# Fitting a Nanobody to an Arginine-Rich Face

An arginine in a short, strongly basic loop gives this site its character: its long, positively charged side chain offers a binder both a charge to pair with and a flat surface to pack on. It belongs to the DUF3024 domain-containing protein from Desulfosarcina, the target here. The binder is a nanobody, changed in rounds, each tested against the best design so far, the incumbent. Every structure and every verdict on binding below was predicted by computation; none was measured in a laboratory.

Target sequence: MSFSEFELKRIDKLVGTFCRNRVPERARDQLRYSFRVEGQNVIVSEERNRRGKQEGWVVLDIARFRYVKSTRRWKLYWMRISGKWQLYEPCNEDKNLETLIEAIGKDTYGCFFG

Starting nanobody: QVQLVESGGGLVQAGGSLRLACIASGRTFDQYHMAWFRQAPGKEREFVAAIRSKLGRTYYGESVKGRFTISRDNAKNTVYLQMNRLKPEDTAVYFCAADLESRYGIDDPDFILFWGQGTQVTVSS

The two are predicted to dock like this:
């Protein structure tokens, strides 16, 4: 009950488009990105399937956008190897979700995509 | 699509050096982790070296650590493998490999998205 239907559609347009556009068509049977909404969090996951194996998809959460209603700003977190979320210091918050999505795409320090 | 073409293989005496190159075609070379694998006859592909797209972090298989150096030149869409102090057991077909930026290990051949056709390296005694 955290986001309105309008907000969910906007999140799908912005984050969903990022997920769909990142992977070349040839690679989509081995690599895909998805997102899910949990409360005020939008979580992006990387999913991989081994070449020629029938083991299903291995899922790793890589980014989390947290909307803070009191400030109307988004915070950006990345997933450490430890399994703990850490605030992404180079671009840790913004009013516009688009700005944070752009920061993930650049991934200047290899925090999201290695 | 990414296409990878290796070069620089050949015959060399033990103790010698070779430099392999792999030229990648494609629009987004700077988004790929690049690696070298090798395969001797009758053996499985073995991880040799990798270089990440961001920050240039490098990784080496235990058998080549200290002797081989991987590097990349994003302006030329090229990854290199400098092989020094070569041994007969380094004899193999060497494959260039590319994986899209991802958190999974680039040293696992099952996760590699694109392979080159390979270049033969033969080290004689």
């Amino acid at each position: 009950m955290s986001f309105s239907e309008f907000e969910l559609k906007r999140i799908d347009k912005l984050v969903g488009t990022f997920c769909r556009n990142r992977v070349p068509e040839r690679a989509r049977d081995q690599l895909r990105y998805s997102f899910r909404v949990e409360g005020q969090n939008v979580i992006v996951s990387e999913e991989r399937n081994r070449r020629g194996k029938q083991e299903g998809w291995v899922v790793l959460d890589i980014a989390r956008f947290r909307y803070v209603k009191s400030t109307r700003r988004w915070k950006l977190y990345w997933m450490r190897i430890s399994g703990k979320w850490q605030l992404y210091e180079p671009c840790n918050e913004d009013k516009n979700l688009e700005t944070l999505i752009e920061a993930i795409g650049k991934d200047t320090y290899g925090c999201f995509f290695g | 699509q990414v296409q990878l073409v290796e070069s620089g293989g050949g015959l060399v005496q033990a103790g010698g050096s070779l430099r392999l190159a792999c030229i990648a075609s494609g629009r987004t070379f700077d988004q790929y982790h690049m690696a070298w694998f090798r395969q001797a006859p009758g053996k499985e592909r073995e991880f040799v070296a990798a270089i990440r797209s961001k920050l240039g972090r490098t990784y080496y298989g235990e058998s080549v650590k200290g002797r081989f150096t991987i590097s990349r030149d994003n302006a030329k869409n090229t990854v290199y493998l400098q092989m020094n102090r070569l041994k007969p057991e380094d004899t193999a077909v060497y494959f260039c490999a590319a994986d899209l930026e991802s958190r999974y290990g680039i040293d696992d051949p099952d996760f590699i998205l694109f392979w080159g056709q390979g270049t033969q390296v033969t080290v004689s005694s």

Both chains are numbered sequentially from their first residue, so the nanobody numbers follow no antibody scheme.

## The basic strand and loop

The arginine is the target's Arg50. Beside it lie Arg48, on a strand, and Arg51 and Lys53, in the loop. The starting nanobody met this patch mostly with CDR3, where Asp99 paired with Arg48, Asp108 with Arg50, and Asp110 with both Arg50 and Lys53.

Round 1 tested D99K, near the start of CDR3. It was predicted to be harmless, with affinity about unchanged, and the incumbent stayed. Asp99 had formed a salt bridge with the target's Arg48; Lys99 made no steady contact with the target. Losing an ionic pair would normally be expected to cost something, and the contacts do not explain why it did not.

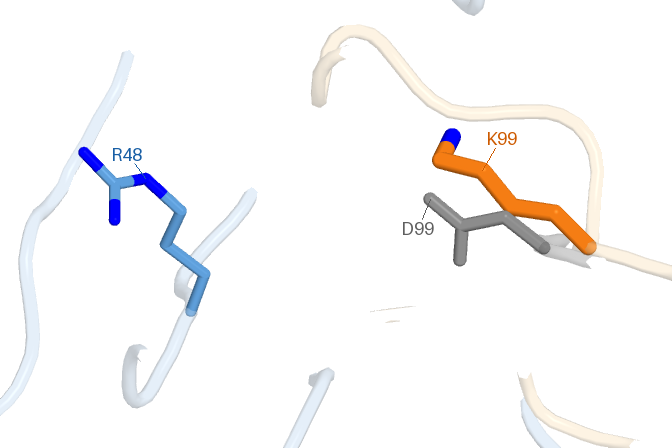
D99K beside the target's Arg48, with the old side chain in gray, the new one in orange and the target in blue. Here and below, any dashes link polar atoms that lie close in one sampled model; the text follows the consensus of the predictions, so the two can differ.

Round 2 combined three replacements: L55K in CDR2, and D110W and I112V in CDR3. Together they were predicted to bind worse, so none was kept. In the incumbent, Leu55 packed on the target's Tyr109, Asp110 held Arg50 and Lys53 by charge, and the backbone of Ile112 hydrogen-bonded to Arg51. The new model was too uncertain to read contacts from, and the trio cannot be separated. One plausible factor is the loss of Asp110's negative charge beside two basic residues.

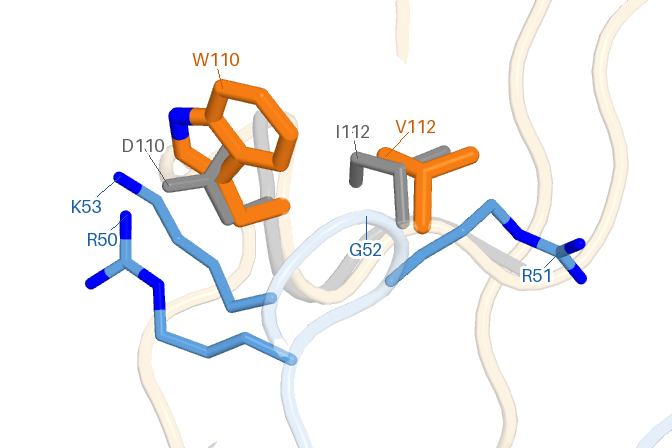
D110W and I112V near the target's Arg50, Arg51, Gly52 and Lys53.

Round 3 made a single replacement, I112L, late in CDR3. Predicted affinity neither rose nor fell appreciably, and Ile112 remained. Either residue's backbone hydrogen-bonded to the target's Arg51, a contact that probably depends little on which of two similar greasy side chains is attached.

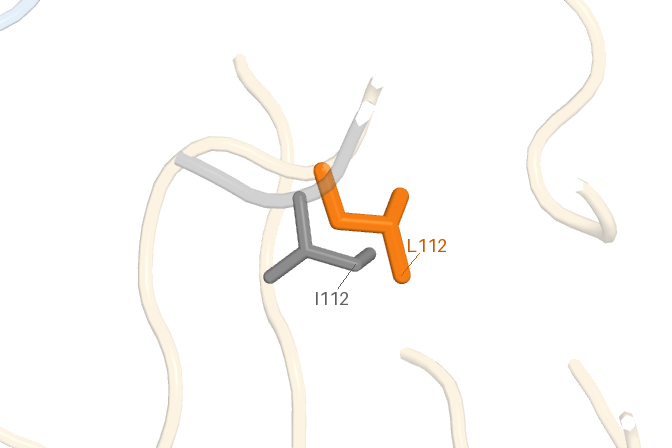
I112L in CDR3, where no target residue lies close enough to be drawn.

Round 4 returned to position 110 with D110F. This replacement was predicted to be helpful, and Phe110 joined the incumbent. Asp110's salt bridges to the target's Arg50 and Lys53 were gone, but the phenylalanine packed on both residues. Its backbone kept its pairing with Arg51 and added a hydrogen bond to Gln30. Elsewhere, Glu101 lost its salt bridge with Arg22. The likely reason for the gain is that an aromatic ring can lie against long basic side chains, making up for the lost charge.

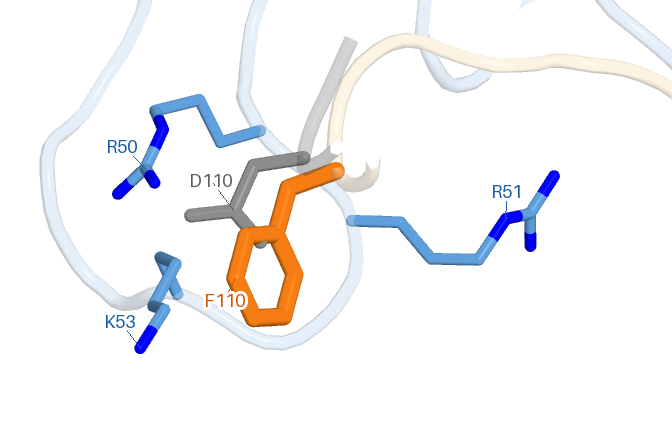
D110F against the target's Arg50, Arg51 and Lys53.

## CDR1 and the middle of CDR3

Round 5 moved to CDR1 with Q31I. The replacement was expected to hurt, and Gln31 stayed. Gln31 had made no steady contact with the target, and Ile31 only grazed Arg22. An oily side chain probably gains little beside a charged one, though so slight a contact is thin evidence.

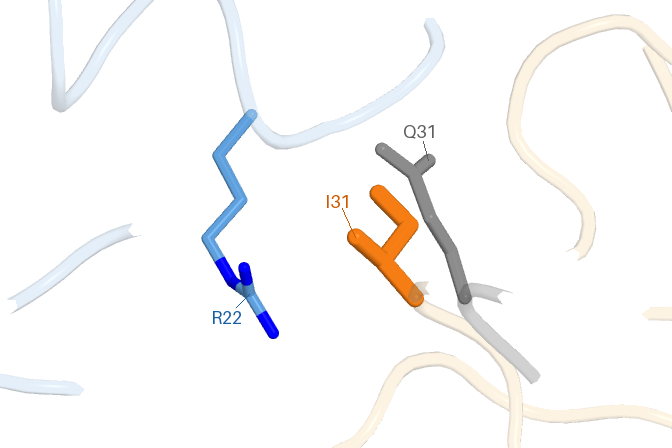
Q31I in CDR1, near the target's Arg22.

Round 6 joined R27A in CDR1 to D99I and D108H in CDR3. The set was predicted to be very harmful, and all three were dropped. Arg27 had no steady contact to lose, whereas Asp99 and Asp108 had held the target's Arg48 and Arg50 in salt bridges. The new arrangement could not be modelled with confidence. Removing two acids from a basic surface is the likeliest cause, but the round does not isolate either one.

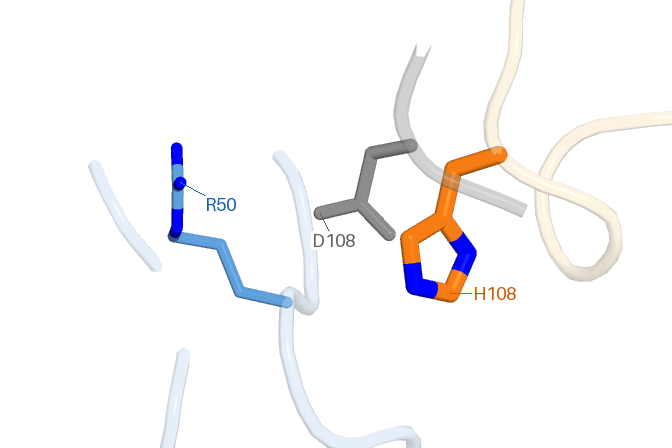
D108H beside the target's Arg50.

Round 7 tried E101S, in the middle of CDR3. Predicted affinity increased by a large margin, and Ser101 entered the incumbent. By this stage Glu101 touched the target only through a backbone hydrogen bond to Arg22. Ser101 instead hydrogen-bonded to Arg48 and packed on it. Around it, the side chain of His33 gained a hydrogen bond to the backbone of the target's Phe113, and Val2's backbone gained one to Arg26, while Ser102 gave up its bond to Arg48. A small, neutral, polar side chain probably fits this crowded spot more easily than a longer charged one.

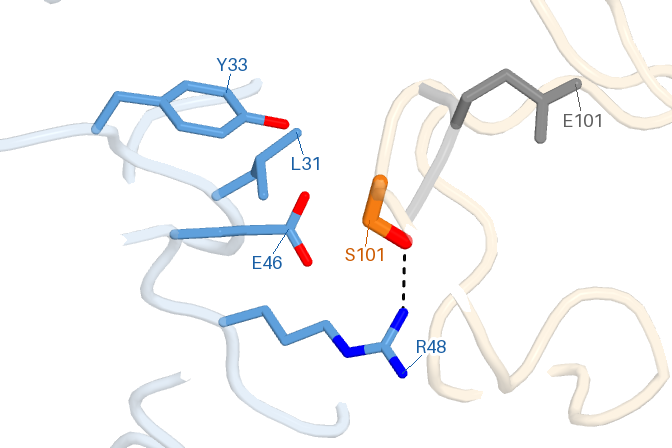
E101S near the target's Leu31, Tyr33, Glu46 and Arg48, with the old binder laid onto the new pose.

## The aromatic stretch of CDR3 and its CDR2 neighbor

Round 8 replaced the newly installed phenylalanine: F110Y. It was predicted to make no real difference, so Phe110 was retained. Tyr110 reproduced the same contacts, packing on the target's Arg50 and Lys53 and keeping the backbone bonds to Gln30 and Arg51. The aromatic ring appears to matter here, and the added hydroxyl does not.

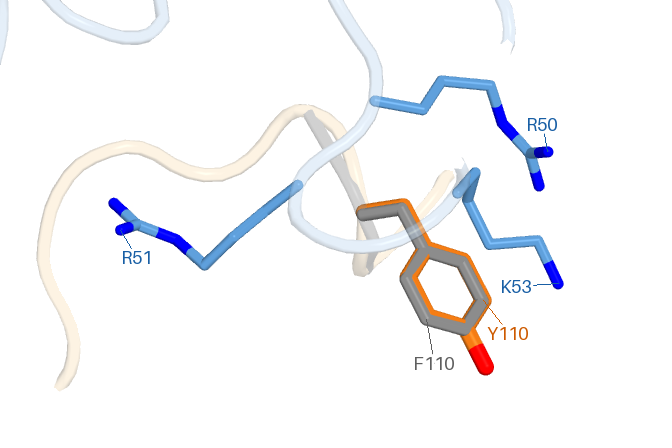
F110Y against the target's Arg50, Arg51 and Lys53.

Round 9 brought three CDR3 replacements together: R103H, F111W and I112Y. As a group they were predicted to bind better, and all three were carried forward. Arg103's side chain had hydrogen-bonded to the backbone of the target's Met79. His103 packed on Leu60 and Phe113 and bonded to the backbone of Phe112. Trp111 kept the packing of Phe111 on Arg48, Asn49 and Arg50, and its backbone bonded to Gln30 and Arg48. Tyr112, like Ile112, made only glancing contact. A ring at 103 plausibly suits the greasy surface there, but the gain belongs to the group.

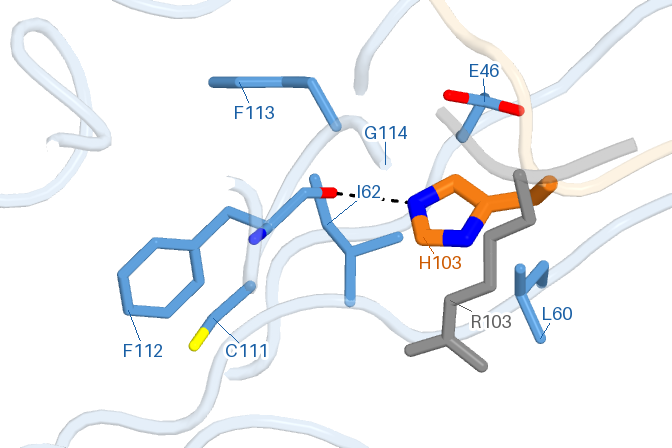
R103H near the target's Glu46, Leu60, Ile62, Cys111, Phe112, Phe113 and Gly114.

Round 10 tested S53G in CDR2. The design was predicted to bind worse with it, and Ser53 stayed. Ser53 had only brushed the target's Gly114, so little was lost directly. Its neighbor Lys54, however, no longer packed on Thr108 and Gly110. Glycine's extra flexibility may have loosened that stretch.

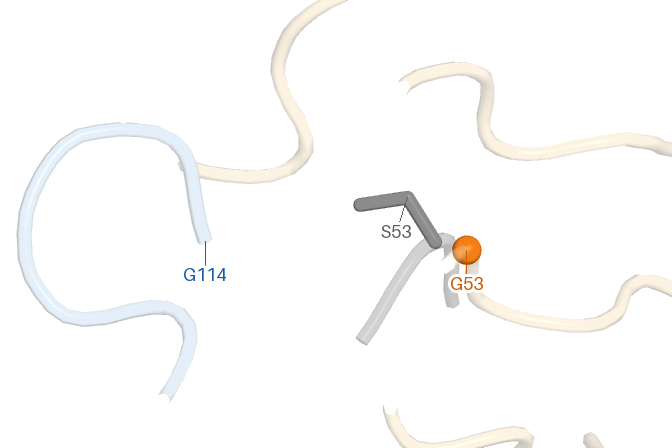
S53G in CDR2, near the target's Gly114.

## The acids and greasy anchors of CDR3

Round 11 revisited position 99 with D99S. Predicted affinity fell, and Asp99 was kept. Its salt bridge with the target's Arg48 shrank to a faint touch from Ser99, and Phe110 lost its backbone pairing with Arg51. The missing negative charge is a reasonable explanation, but lysine's neutral result at this position, in an earlier incumbent, leaves it unsettled.

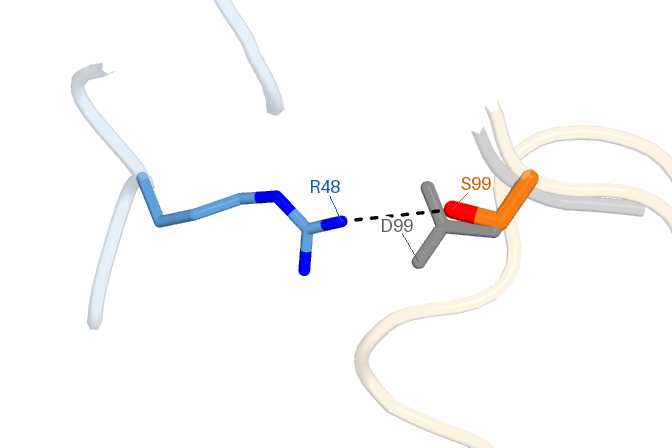
D99S beside the target's Arg48.

Round 12 placed a charge near the end of CDR3: F114R. It was predicted to be severely harmful, and Phe114 remained. The phenylalanine had packed on the target's Pro24, Arg26 and Ala27; Arg114 instead sat close to Arg26. Two positive charges repel, which probably accounts for much of the fall. Backbone bonds from Val2 and Phe110 disappeared too.

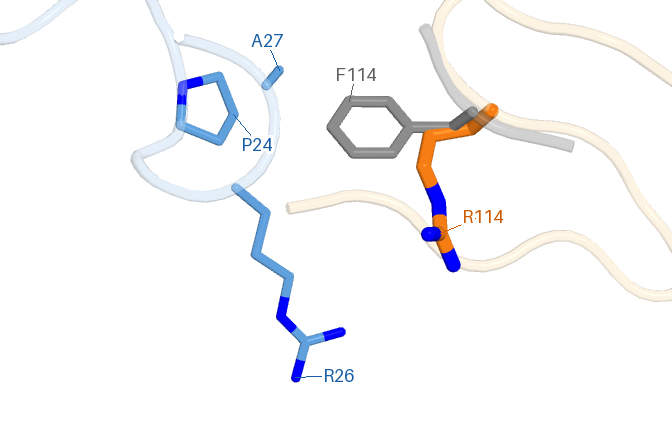
F114R near the target's Pro24, Arg26 and Ala27.

Round 13 combined L55I in CDR2 with F110W and L113I in CDR3. The combination was expected to hurt, so the incumbent was unchanged. Ile55 still packed on the target's Tyr109, and Ile113 on Ala27, Gln30 and Leu31. Trp110 kept Arg50 but lost its packing on Lys53 and its backbone pairing with Arg51, while Lys54 lost its packing on Asp107, Thr108 and Gly110. Tryptophan's bulk may be awkward at 110, though the round cannot prove it.

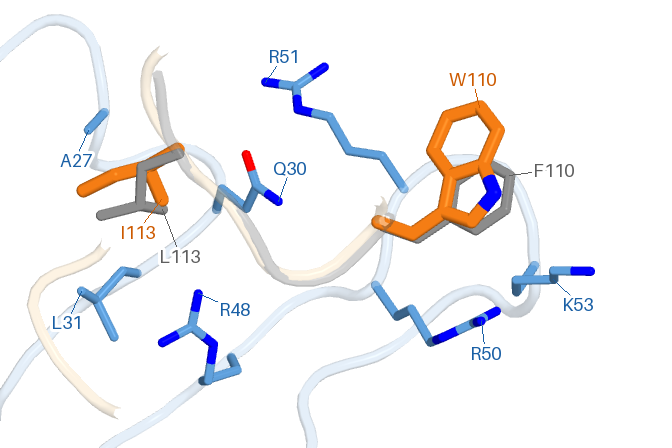
F110W and L113I near the target's Ala27, Gln30, Leu31, Arg48, Arg50, Arg51 and Lys53.

Round 14 grouped S53T in CDR2 with D99S and D108H in CDR3. Predicted affinity dropped sharply, and none was adopted. Thr53 brushed the target's Gly114 just as Ser53 had. Ser99 and His108, by contrast, made no steady contact, so the salt bridges to Arg48 and Arg50 both vanished. Losing two charge pairs is the likely cause, without showing which mattered more.

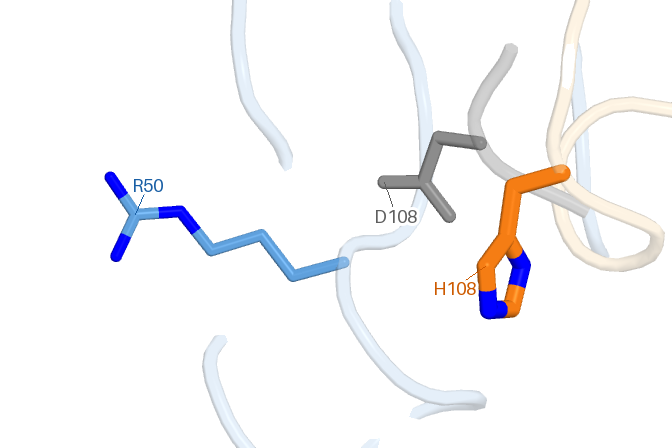
D108H beside the target's Arg50.

Round 15 joined S101D, Y112N and L113P, all in CDR3. The trio was predicted to bind far worse and was rejected. Ser101, by then hydrogen-bonded to the target's Glu46, gave way to an aspartate that packed on Phe113. Asn112 grazed Gln30 as Tyr112 had, while Pro113 lost Leu113's packing on Ala27, Gln30 and Leu31. The whole binder also shifted, and His33 lost its contacts. Proline's rigid backbone may have contributed, but the blame cannot be divided.

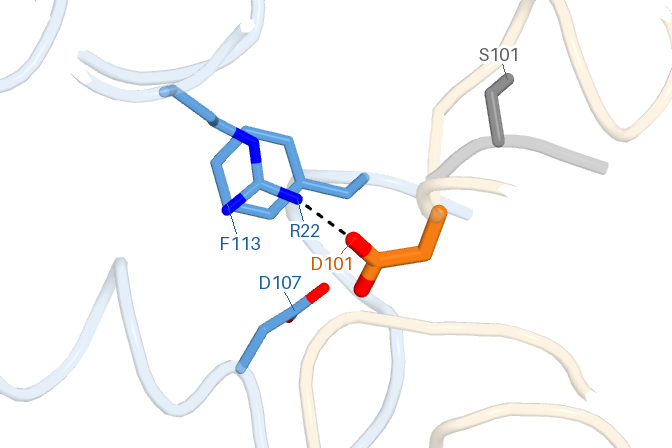
S101D near the target's Arg22, Asp107 and Phe113, with the old binder laid onto the new pose.

Round 16 tested L100H, early in CDR3. It was predicted to be very damaging, and Leu100 stayed. Leu100 had packed on the target's Val23 and Leu31, with its backbone bonded to Arg22; with His100 no dependable arrangement emerged. A polar ring probably suits this greasy spot less well than leucine.

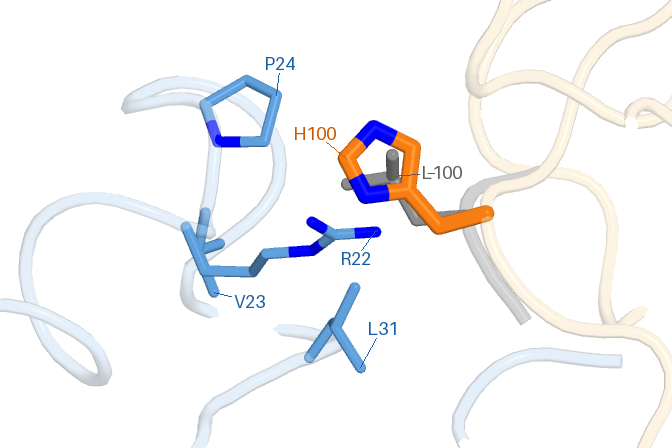
L100H near the target's Arg22, Val23, Pro24 and Leu31.

## The finished interface

The best design carried D110F, E101S, R103H, F111W and I112Y, and was predicted to bind far better than the starting nanobody.

Best design: QVQLVESGGGLVQAGGSLRLACIASGRTFDQYHMAWFRQAPGKEREFVAAIRSKLGRTYYGESVKGRFTISRDNAKNTVYLQMNRLKPEDTAVYFCAADLSSHYGIDDPFWYLFWGQGTQVTVSS

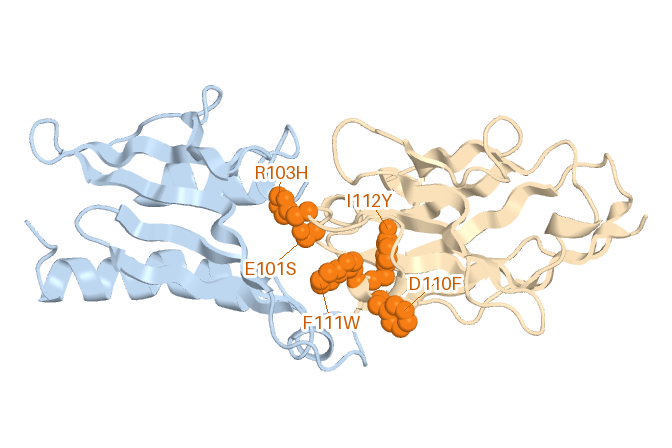
The whole complex, target in pale blue and binder in pale orange, with the side chains that differ from the start as orange spheres.

## What this target wants from a binder

The predictions favor a CDR3 that meets the basic patch with both charge and aromatic rings. At 110, phenylalanine or tyrosine is favored over aspartate, packing on the target's Arg50 and Lys53; tryptophan appeared only in groups that fared worse. Acids at 99 and 108 pair with Arg48 and Arg50 and look worth keeping, though lysine at 99 was once neutral and 108 was never tested alone.

At 101, small, neutral serine is strongly favored over glutamate; aspartate failed only in company. Histidine at 103 and tryptophan at 111 belong to a helpful group, with their separate shares unknown.

Greasy side chains are favored at 100 and 114, against Val23 and Leu31 and against Pro24 and Ala27. Leucine at 113 also packs well, but its replacements were never isolated. In CDR2, serine at 53 is favored over glycine, perhaps because it steadies Lys54.

The predictions advise against a positive charge at 114 near Arg26, a polar ring at 100, and isoleucine at 31. They also urge caution about removing the acids at 99 and 108 together, since both groups that did so fared far worse.